# Mutational analysis of a minibinder for very short patch repair endonuclease

Target, very short patch repair endonuclease from Roseobacteraceae (possibly a single domain of it): MTRFIKPISRSENMSRIRSSDTNPEVWIRRELHRRGCRYSLHRRDLPGRPDLVMPKYRAIIQIHGCFWHGHSCIDRFPKTHTEYWINKIETNIARDNRNAAALVAMQWRLLVVWECSLGRTGCKTREVVDQIISWLEDGLPIGTIDQKGLHGDLRR

Starting binder, a helical minibinder of 69 residues: MIEKLLIIIIQASKNGSPDELFEAFSKFAKSEIKNLSKKGNKKEAIKFLKERTKASEALLYIIARLLSR

Co-folded model of the target and the binder:
């Protein structure tokens, strides 16, 4: 589940089916593939089953949705159920931190891509993949891509 | 405020595992969110979440340094 999620009515909630044209992970995967980059998806033997694993670079790429993973770009919040969604965001941040620490301890390089970097329609996907490839080739141990570009730390 | 508390917790828990530190901080953050929400201070709860996010960056950076030994 992507998003939403349970326990909500199936009819209201399942009326919207996300296509590959609206999925940031798919946008990035297709562009990487077009450029000849090889990767594995969602390996079960790694903490957090990372989105993309690139063994050639000893690198992991995680693609995070900005609202549920608590990205600083979010400036508007739901007006109701505040305790519920804040606690869920906190739980996700805690899990993200534990998985990142475990992956680094296993000697993996880690790059986090915030979905906002891609633009609402994915119009910046090629630029983001340029930044991914640059990070892969530069050998940096950690990094983040957000609306301001590529950074050498794990910032939110 | 939360950044200073994080540093103190880490210094006091130098022998603690990274998982224990992340869990303790998460429990603290959830307690504060609950307290702020009970007072009806939605804006303060959101502000705390944003500060908590910045504290997570600092905590992860410190833990990464400790683990690189």
């Amino acid at each position: 589940m992507t998003r939403f999620i349970k326990p909500i009515s199936r009819s209201e909630n399942m009326s919207r089916i996300r296509s590959s044209d609206t999925n940031p992970e798919v946008w990035i995967r297709r562009e990487l593939h077009r450029r000849g980059c090889r990767y594995s998806l969602h390996r079960r033997d790694l903490p957090g089953r990372p989105d993309l694993v690139m063994p050639k670079y000893r690198a992991i790429i995680q693609i995070h949705g900005c609202f549920w993973h608590g990205h600083s770009c979010i400036d508007r919040f739901p007006k109701t159920h505040t305790e519920y969604w804040i606690n869920k965001i906190e739980t996700n941040i805690a899990r993200d931190n534990r998985n990142a620490a475990a992956l680094v301890a296993m000697q993996w390089r880690l790059l986090v891509v915030w979905e906002c970097s891609l633009g609402r329609t994915g119009c910046k996907t090629r630029e983001v993949v340029d930044q991914i490839i640059s990070w892969l080739e530069d050998g940096l141990p950690i990094g983040t891509i957000d609306q301001k570009g590529l950074h050498g730390d794990l910032r939110r | 405020m939360i950044e200073k508390l994080l540093i103190i917790i880490i210094q006091a828990s130098k022998n603690g595992s990274p998982d224990e530190l992340f869990e303790a901080f998460s429990k603290f953050a959830k307690s504060e969110i609950k307290n702020l929400s009970k007072k009806g201070n939605k804006k303060e709860a959101i502000k705390f979440l944003k500060e908590r996010t910045k504290a997570s960056e600092a905590l992860l950076y410190i833990i990464a340094r400790l683990l690189s030994r």

## The site

The target surface of interest ran along a helical stretch from T82 to A105, where nonpolar residues such as I86, I89, I93 and V104 alternated with polar ones such as E83, E90 and N97. It was bordered by loop residues between H69 and F77, by strand residues including W114, I142 and T144, and by loop residues P141 and L154.

All structures and effects described here were computed, and none was measured in an experiment. Each mutant was compared with the parent, meaning the best design up to that point. The first parent was the starting binder, which could not be placed on the target with confidence.

## Binder helices 2 and 3

Mutant S26->A + S56->N had lower predicted affinity than the parent. It removed a hydroxyl from binder helix 2 and replaced another with an amide in helix 3. Neither design had a reliable pose, so no contact could be blamed and the two mutations could not be separated.

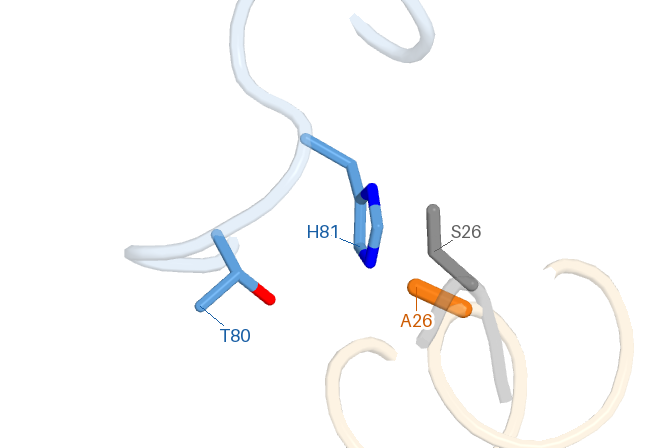
S26->A near target T80 and H81, with the old binder superposed on the new pose, the old side chain gray, the new one orange and target residues blue. Here and below, any dashes link polar atoms that lie close in one sampled model; some don't hold up in repeat predictions, and the text doesn't count them.

With S26->G alone, predicted binding suffered. Glycine has no side chain and tends to destabilize a helix, which may have mattered in helix 2, but the placement remained too uncertain to offer an explanation.

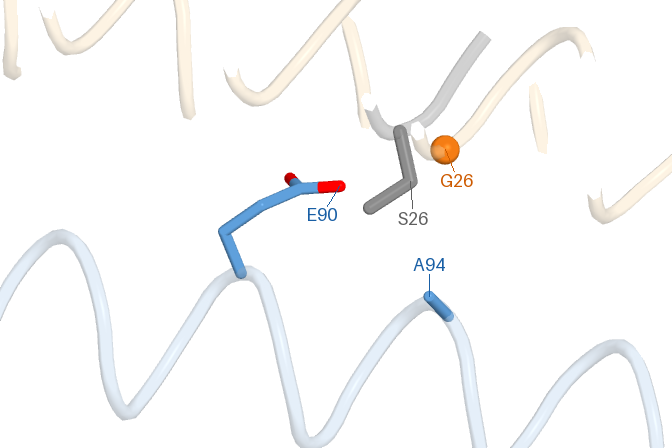
S26->G with target E90 and A94.

A24->E was a probable impairment in the model. It replaced a small, helix-favoring residue in helix 2 with a longer, negatively charged one. The binder still had no dependable position, and the cause of the decline was unresolved.

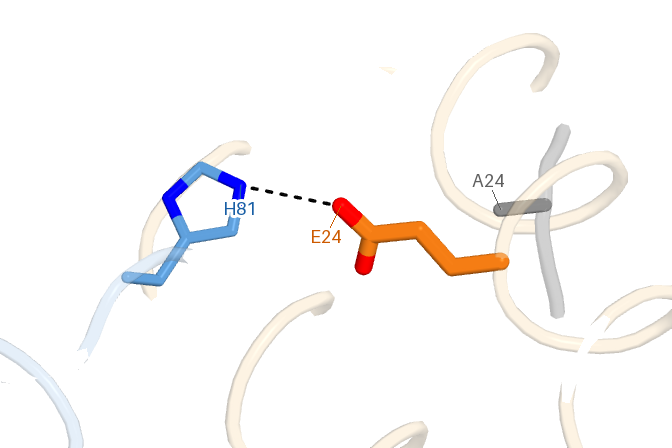
A24->E near target H81, with the old binder superposed on the new pose.

For L49->Y + E57->M, the prediction was reduced binding. The pair added an aromatic ring to helix 3 and removed a negative charge two turns further along. Without a trustworthy complex, neither change could be tied to a contact.

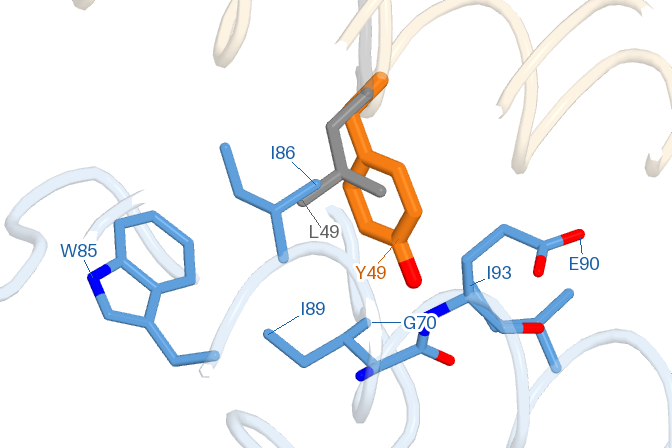
L49->Y among target G70, W85, I86, I89, E90 and I93.

Mutant K50->F also fell below the parent in computed affinity. Exchanging a flexible, positively charged side chain in helix 3 for a rigid, hydrophobic ring did not settle the binder on the target.

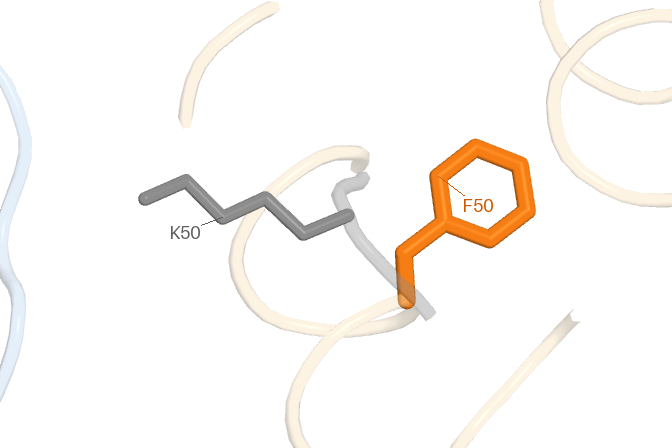
K50->F, with the old binder superposed on the new pose and no target residue near enough to draw.

As for F22->Q, modelled binding weakened. This mutation went in the opposite chemical direction, trading a ring in helix 2 for a polar amide. The pose was again uncertain, and the starting binder remained the parent.

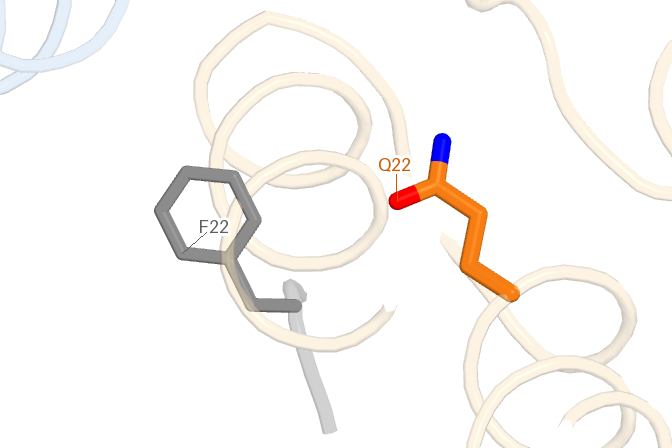
F22->Q, with the old binder superposed on the new pose and no target residue within drawing range.

## The C-terminal half of helix 3

Y61->T was a large improvement in predicted binding. The binder now adopted a confident pose, in which its T61 lay against target D153 and formed a hydrogen bond to the backbone of target L154. A plausible reading was that tyrosine had been too bulky for helix 3 to approach this loop, whereas threonine fitted and still offered a hydroxyl. The earlier design had no reliable pose in which to check for such a clash. This mutant became the parent.

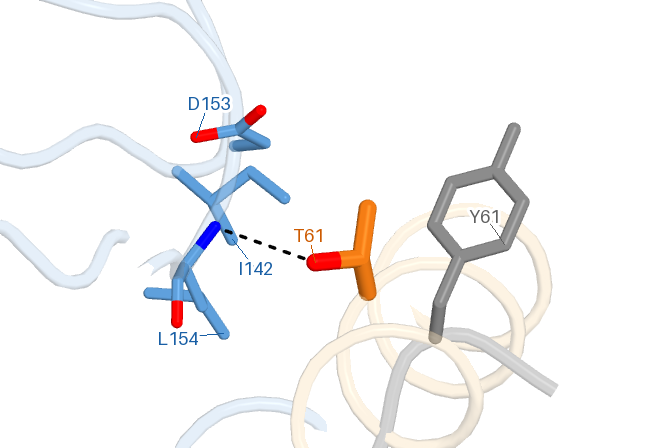
Y61->T with target I142, D153 and L154.

For the adjacent I62->A, the prediction was sharply reduced binding. Neither isoleucine nor alanine made a persistent target contact here, yet distant packing disappeared, between binder S37 and target E83 and between binder I46 and target I86. I62 may therefore have supported the binder's own fold, holding the helices in register with the target. The mutation was not kept.

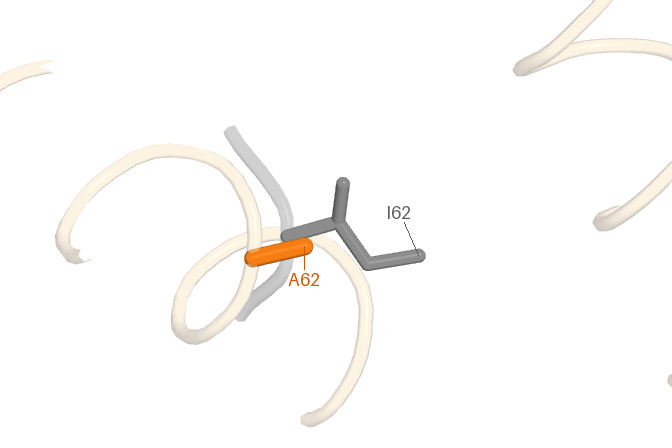
I62->A, with no target residue close enough to be shown.

## The center of the interface and its flanks

Mutant D19->E + T53->Q had higher predicted affinity than the parent. In helix 2, D19 had formed a salt bridge with target R98, while E19 only grazed target A101, A102 and A105. In helix 3, T53 had rested against target I93 and R156. Q53 kept I93 and reached target G70 and W114 in place of R156.

Elsewhere, binder L49 gained packing against target I93, binder R52 a hydrogen bond to target N97, and binder T61 packing against target L154. The longer glutamine may have filled the space between the target's helix and loop more fully and helped seat helix 3, although neither mutation was tested alone. Both were carried into the new parent.

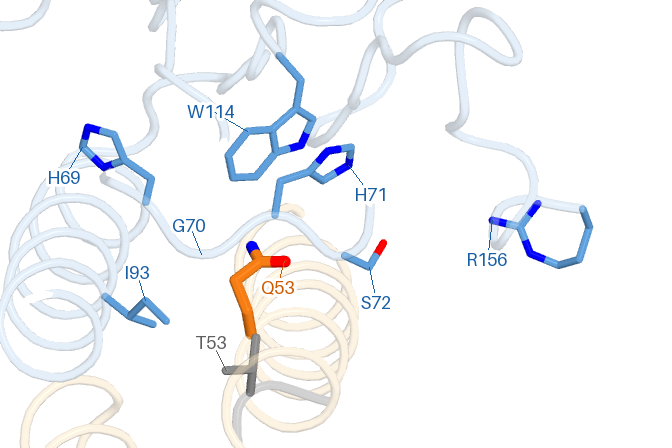
T53->Q among target H69, G70, H71, S72, I93, W114 and R156.

With S26->D + R52->F, predicted binding was essentially unaffected. Binder R52 had packed against target E90 and I93, with a salt bridge to E90 and a hydrogen bond to target N97. F52 retained only the I93 contact. Meanwhile position 26, where serine had just brushed target E90 and A94, now packed against A94 and N97 and hydrogen-bonded to N97.

Binder E19 and A45 also picked up contacts with target A102 and I86, respectively, while binder I33 lost I86. Gains and losses may have balanced, and the parent was retained.

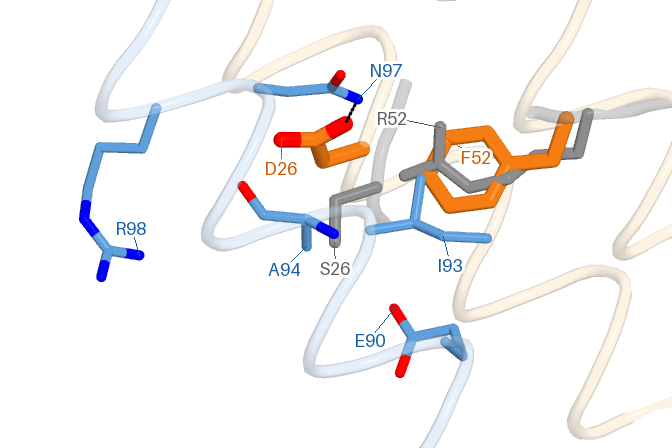
R52->F and S26->D with target E90, I93, A94, N97 and R98.

K50->A + L60->F was a severe impairment in the model. Binder K50 had lain along target S72 and I74 and hydrogen-bonded to the I74 backbone, whereas the short alanine reached only S72. Binder L60 had fitted against target A100 and I142. The phenylalanine touched A100 and A101 but lost I142, and binder A64 came away from target V104.

The mutant thus lost an anchor on the target loop, and its larger ring may also have pushed helix 3 off a closely fitted nonpolar patch. Either could have accounted for the decline, and both mutations were discarded.

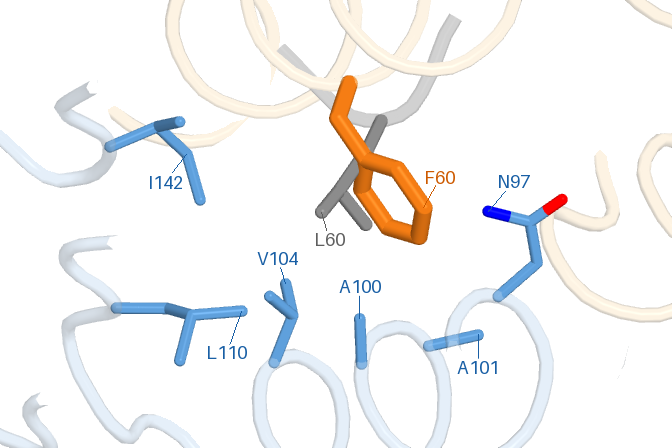
L60->F among target N97, A100, A101, V104, L110 and I142.

## The periphery

For R65->N + S68->R, the prediction was no appreciable change in binding. At the end of binder helix 3, N65 preserved the arginine's contact with target L154 and added target P141. R68 also reached P141, where serine had made no lasting contact, and binder E23 gained a salt bridge to target R98. These additions brought no clear benefit, perhaps because contacts at an exposed rim bury little surface. The parent stayed the same.

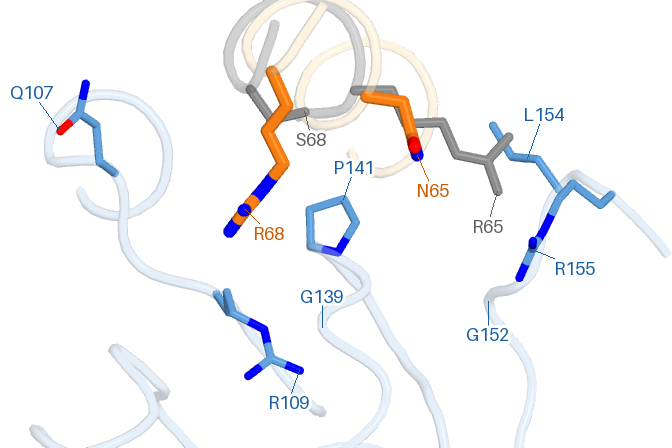
R65->N and S68->R near target Q107, R109, P141, G152, L154 and R155.

Mutant L5->I + K30->R was similar to the parent in computed affinity and was not adopted. Position 5, in binder helix 1, made no consistent target contact with either side chain. In helix 2, K30 had packed against target E90, which the arginine only skimmed. Both mutations preserved the chemical character of their positions, and the looser contact had no evident cost.

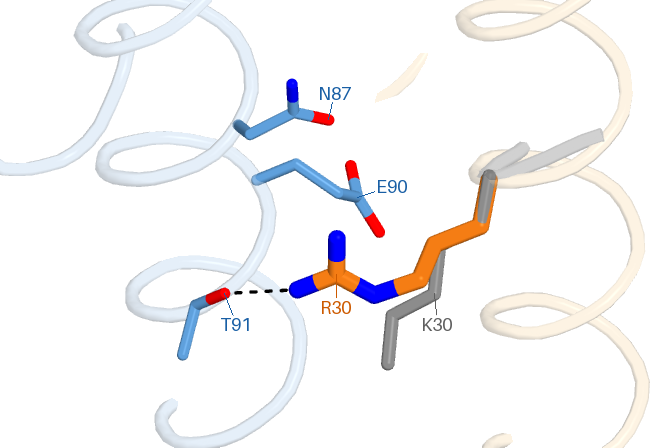
K30->R with target N87, E90 and T91.

In the case of R65->K, modelled binding held steady. The binder's lysine gave up packing against target L154 and formed a salt bridge with target D153. An exposed ion pair competes with water and often yields little net gain, which would fit this result. Position 65 appeared tolerant of different polar residues, and the arginine was kept.

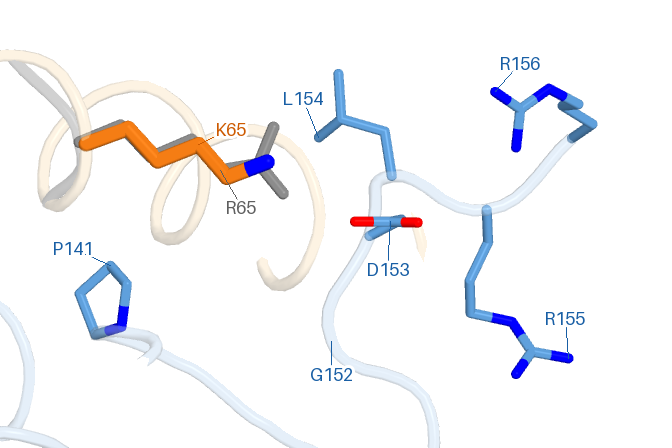
R65->K with target P141, G152, D153, L154, R155 and R156.

## The target-facing side of helix 3

R52->M + A64->F was a major impairment in predicted binding. Binder M52 still packed against target E90 and I93 but could form neither the arginine's salt bridge nor its hydrogen bond. Binder A64 had nestled against target V104, P141 and I142, and the phenylalanine exchanged I142 for L154.

Contacts shifted along the helix as well. Binder L49 and Q53 both lost target I93, binder K50 moved from target I74 to F77, and binder I46 gained target W85. This pattern suggested that a ring in an alanine-sized space had displaced the helix. The earlier F52 mutant had lost the same polar bonds without a net penalty, making A64->F the likelier cause, though it was not isolated. Neither mutation was kept.

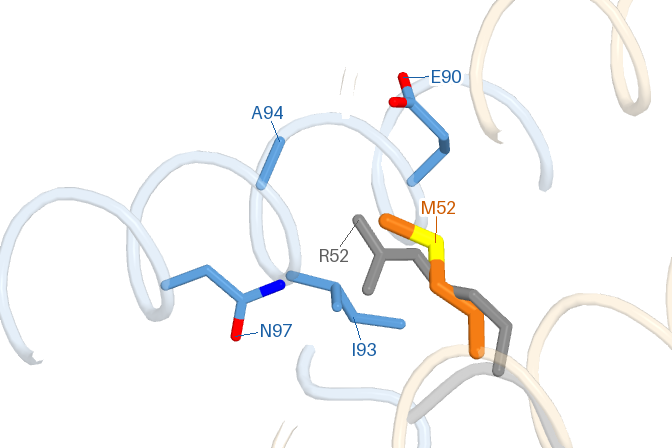
R52->M with target E90, I93, A94 and N97.

For E57->M, now tested alone, the prediction was unchanged binding. Binder E57 had hydrogen-bonded to target W114, whereas methionine made only glancing contact with target V112, I142 and T144. Either the hydrogen bond contributed little or the light nonpolar contact made up for it. The parent kept its glutamate.

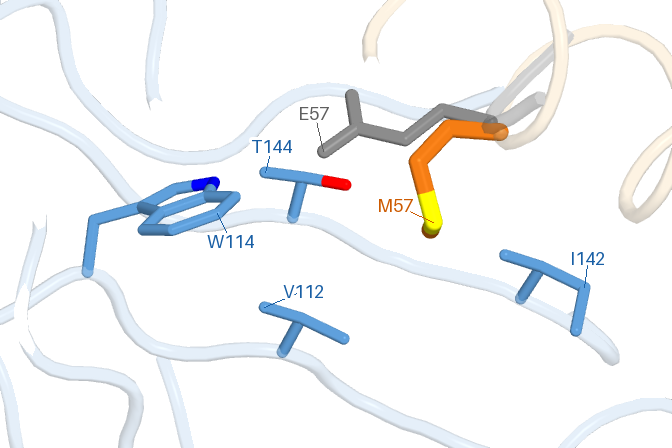
E57->M with target V112, W114, I142 and T144.

Mutant R52->F, on its own, had about the same predicted affinity as the parent. The ring again packed against target I93 and lost the interactions with target E90 and N97. Binder E19, S26 and A45 gained contacts with target A102, A94 and I86, respectively, and binder I33 lost I86. The arginine's polar bonds were therefore replaceable even without D26, possibly through ring packing and a small adjustment of the pose. The parent was retained.

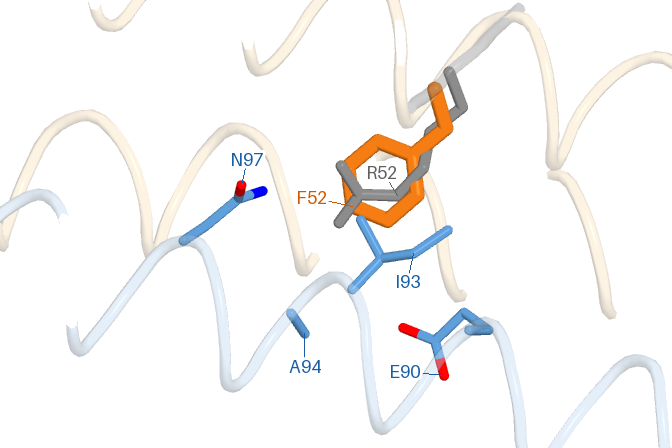
R52->F with target E90, I93, A94 and N97.

## The complete interface

The best design overall carried D19->E + T53->Q + Y61->T. Its predicted binding was far better than that of the starting binder, and its interface was modelled with confidence.

Final binder: MIEKLLIIIIQASKNGSPEELFEAFSKFAKSEIKNLSKKGNKKEAIKFLKERQKASEALLTIIARLLSR

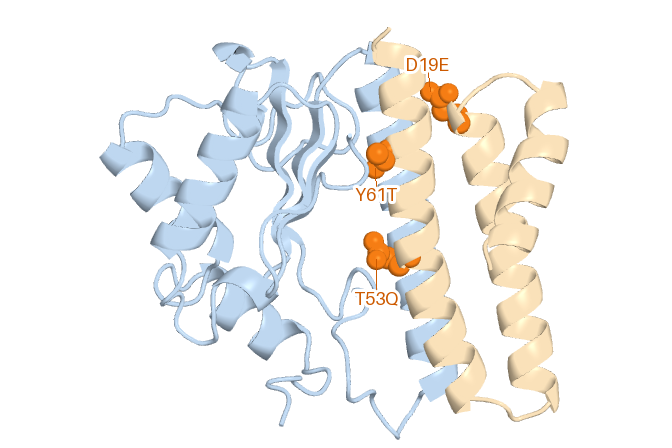
The whole final complex, with the target pale blue, the binder pale orange and the side chains that differ from the start as orange spheres.

The predictions favored a binder whose helix 3 lay closely along the target. At one end, aliphatic I46 and L49 together covered target F77, I86, I89 and I93. Binder helix 2 supported them, with I33 against target I86, K30 against E90 and F22 against N97 and A101. In the middle, the favored design used long polar side chains, with K50 reaching the backbone of target I74 and Q53 spanning target G70, I93 and W114. Binder S56 added a hydrogen bond to target N97.

At the other end, the predictions favored modest size: leucine at binder position 60, threonine at 61 and alanine at 64, fitted against target A100, V104, P141, I142 and L154. Threonine in place of tyrosine at 61 gave the only gain traced to a single mutation. Binder positions 30, 52, 57, 65 and 68 tolerated substitution, and extra salt bridges at the rim brought no clear predicted advantage.

The changes to avoid were a return to tyrosine at 61 and truncation of I62, which seemed to need a sizable hydrophobic side chain despite making no steady target contact. On the weaker evidence of paired mutations, the predictions also argued against shortening K50 or placing aromatic rings at 60 or 64.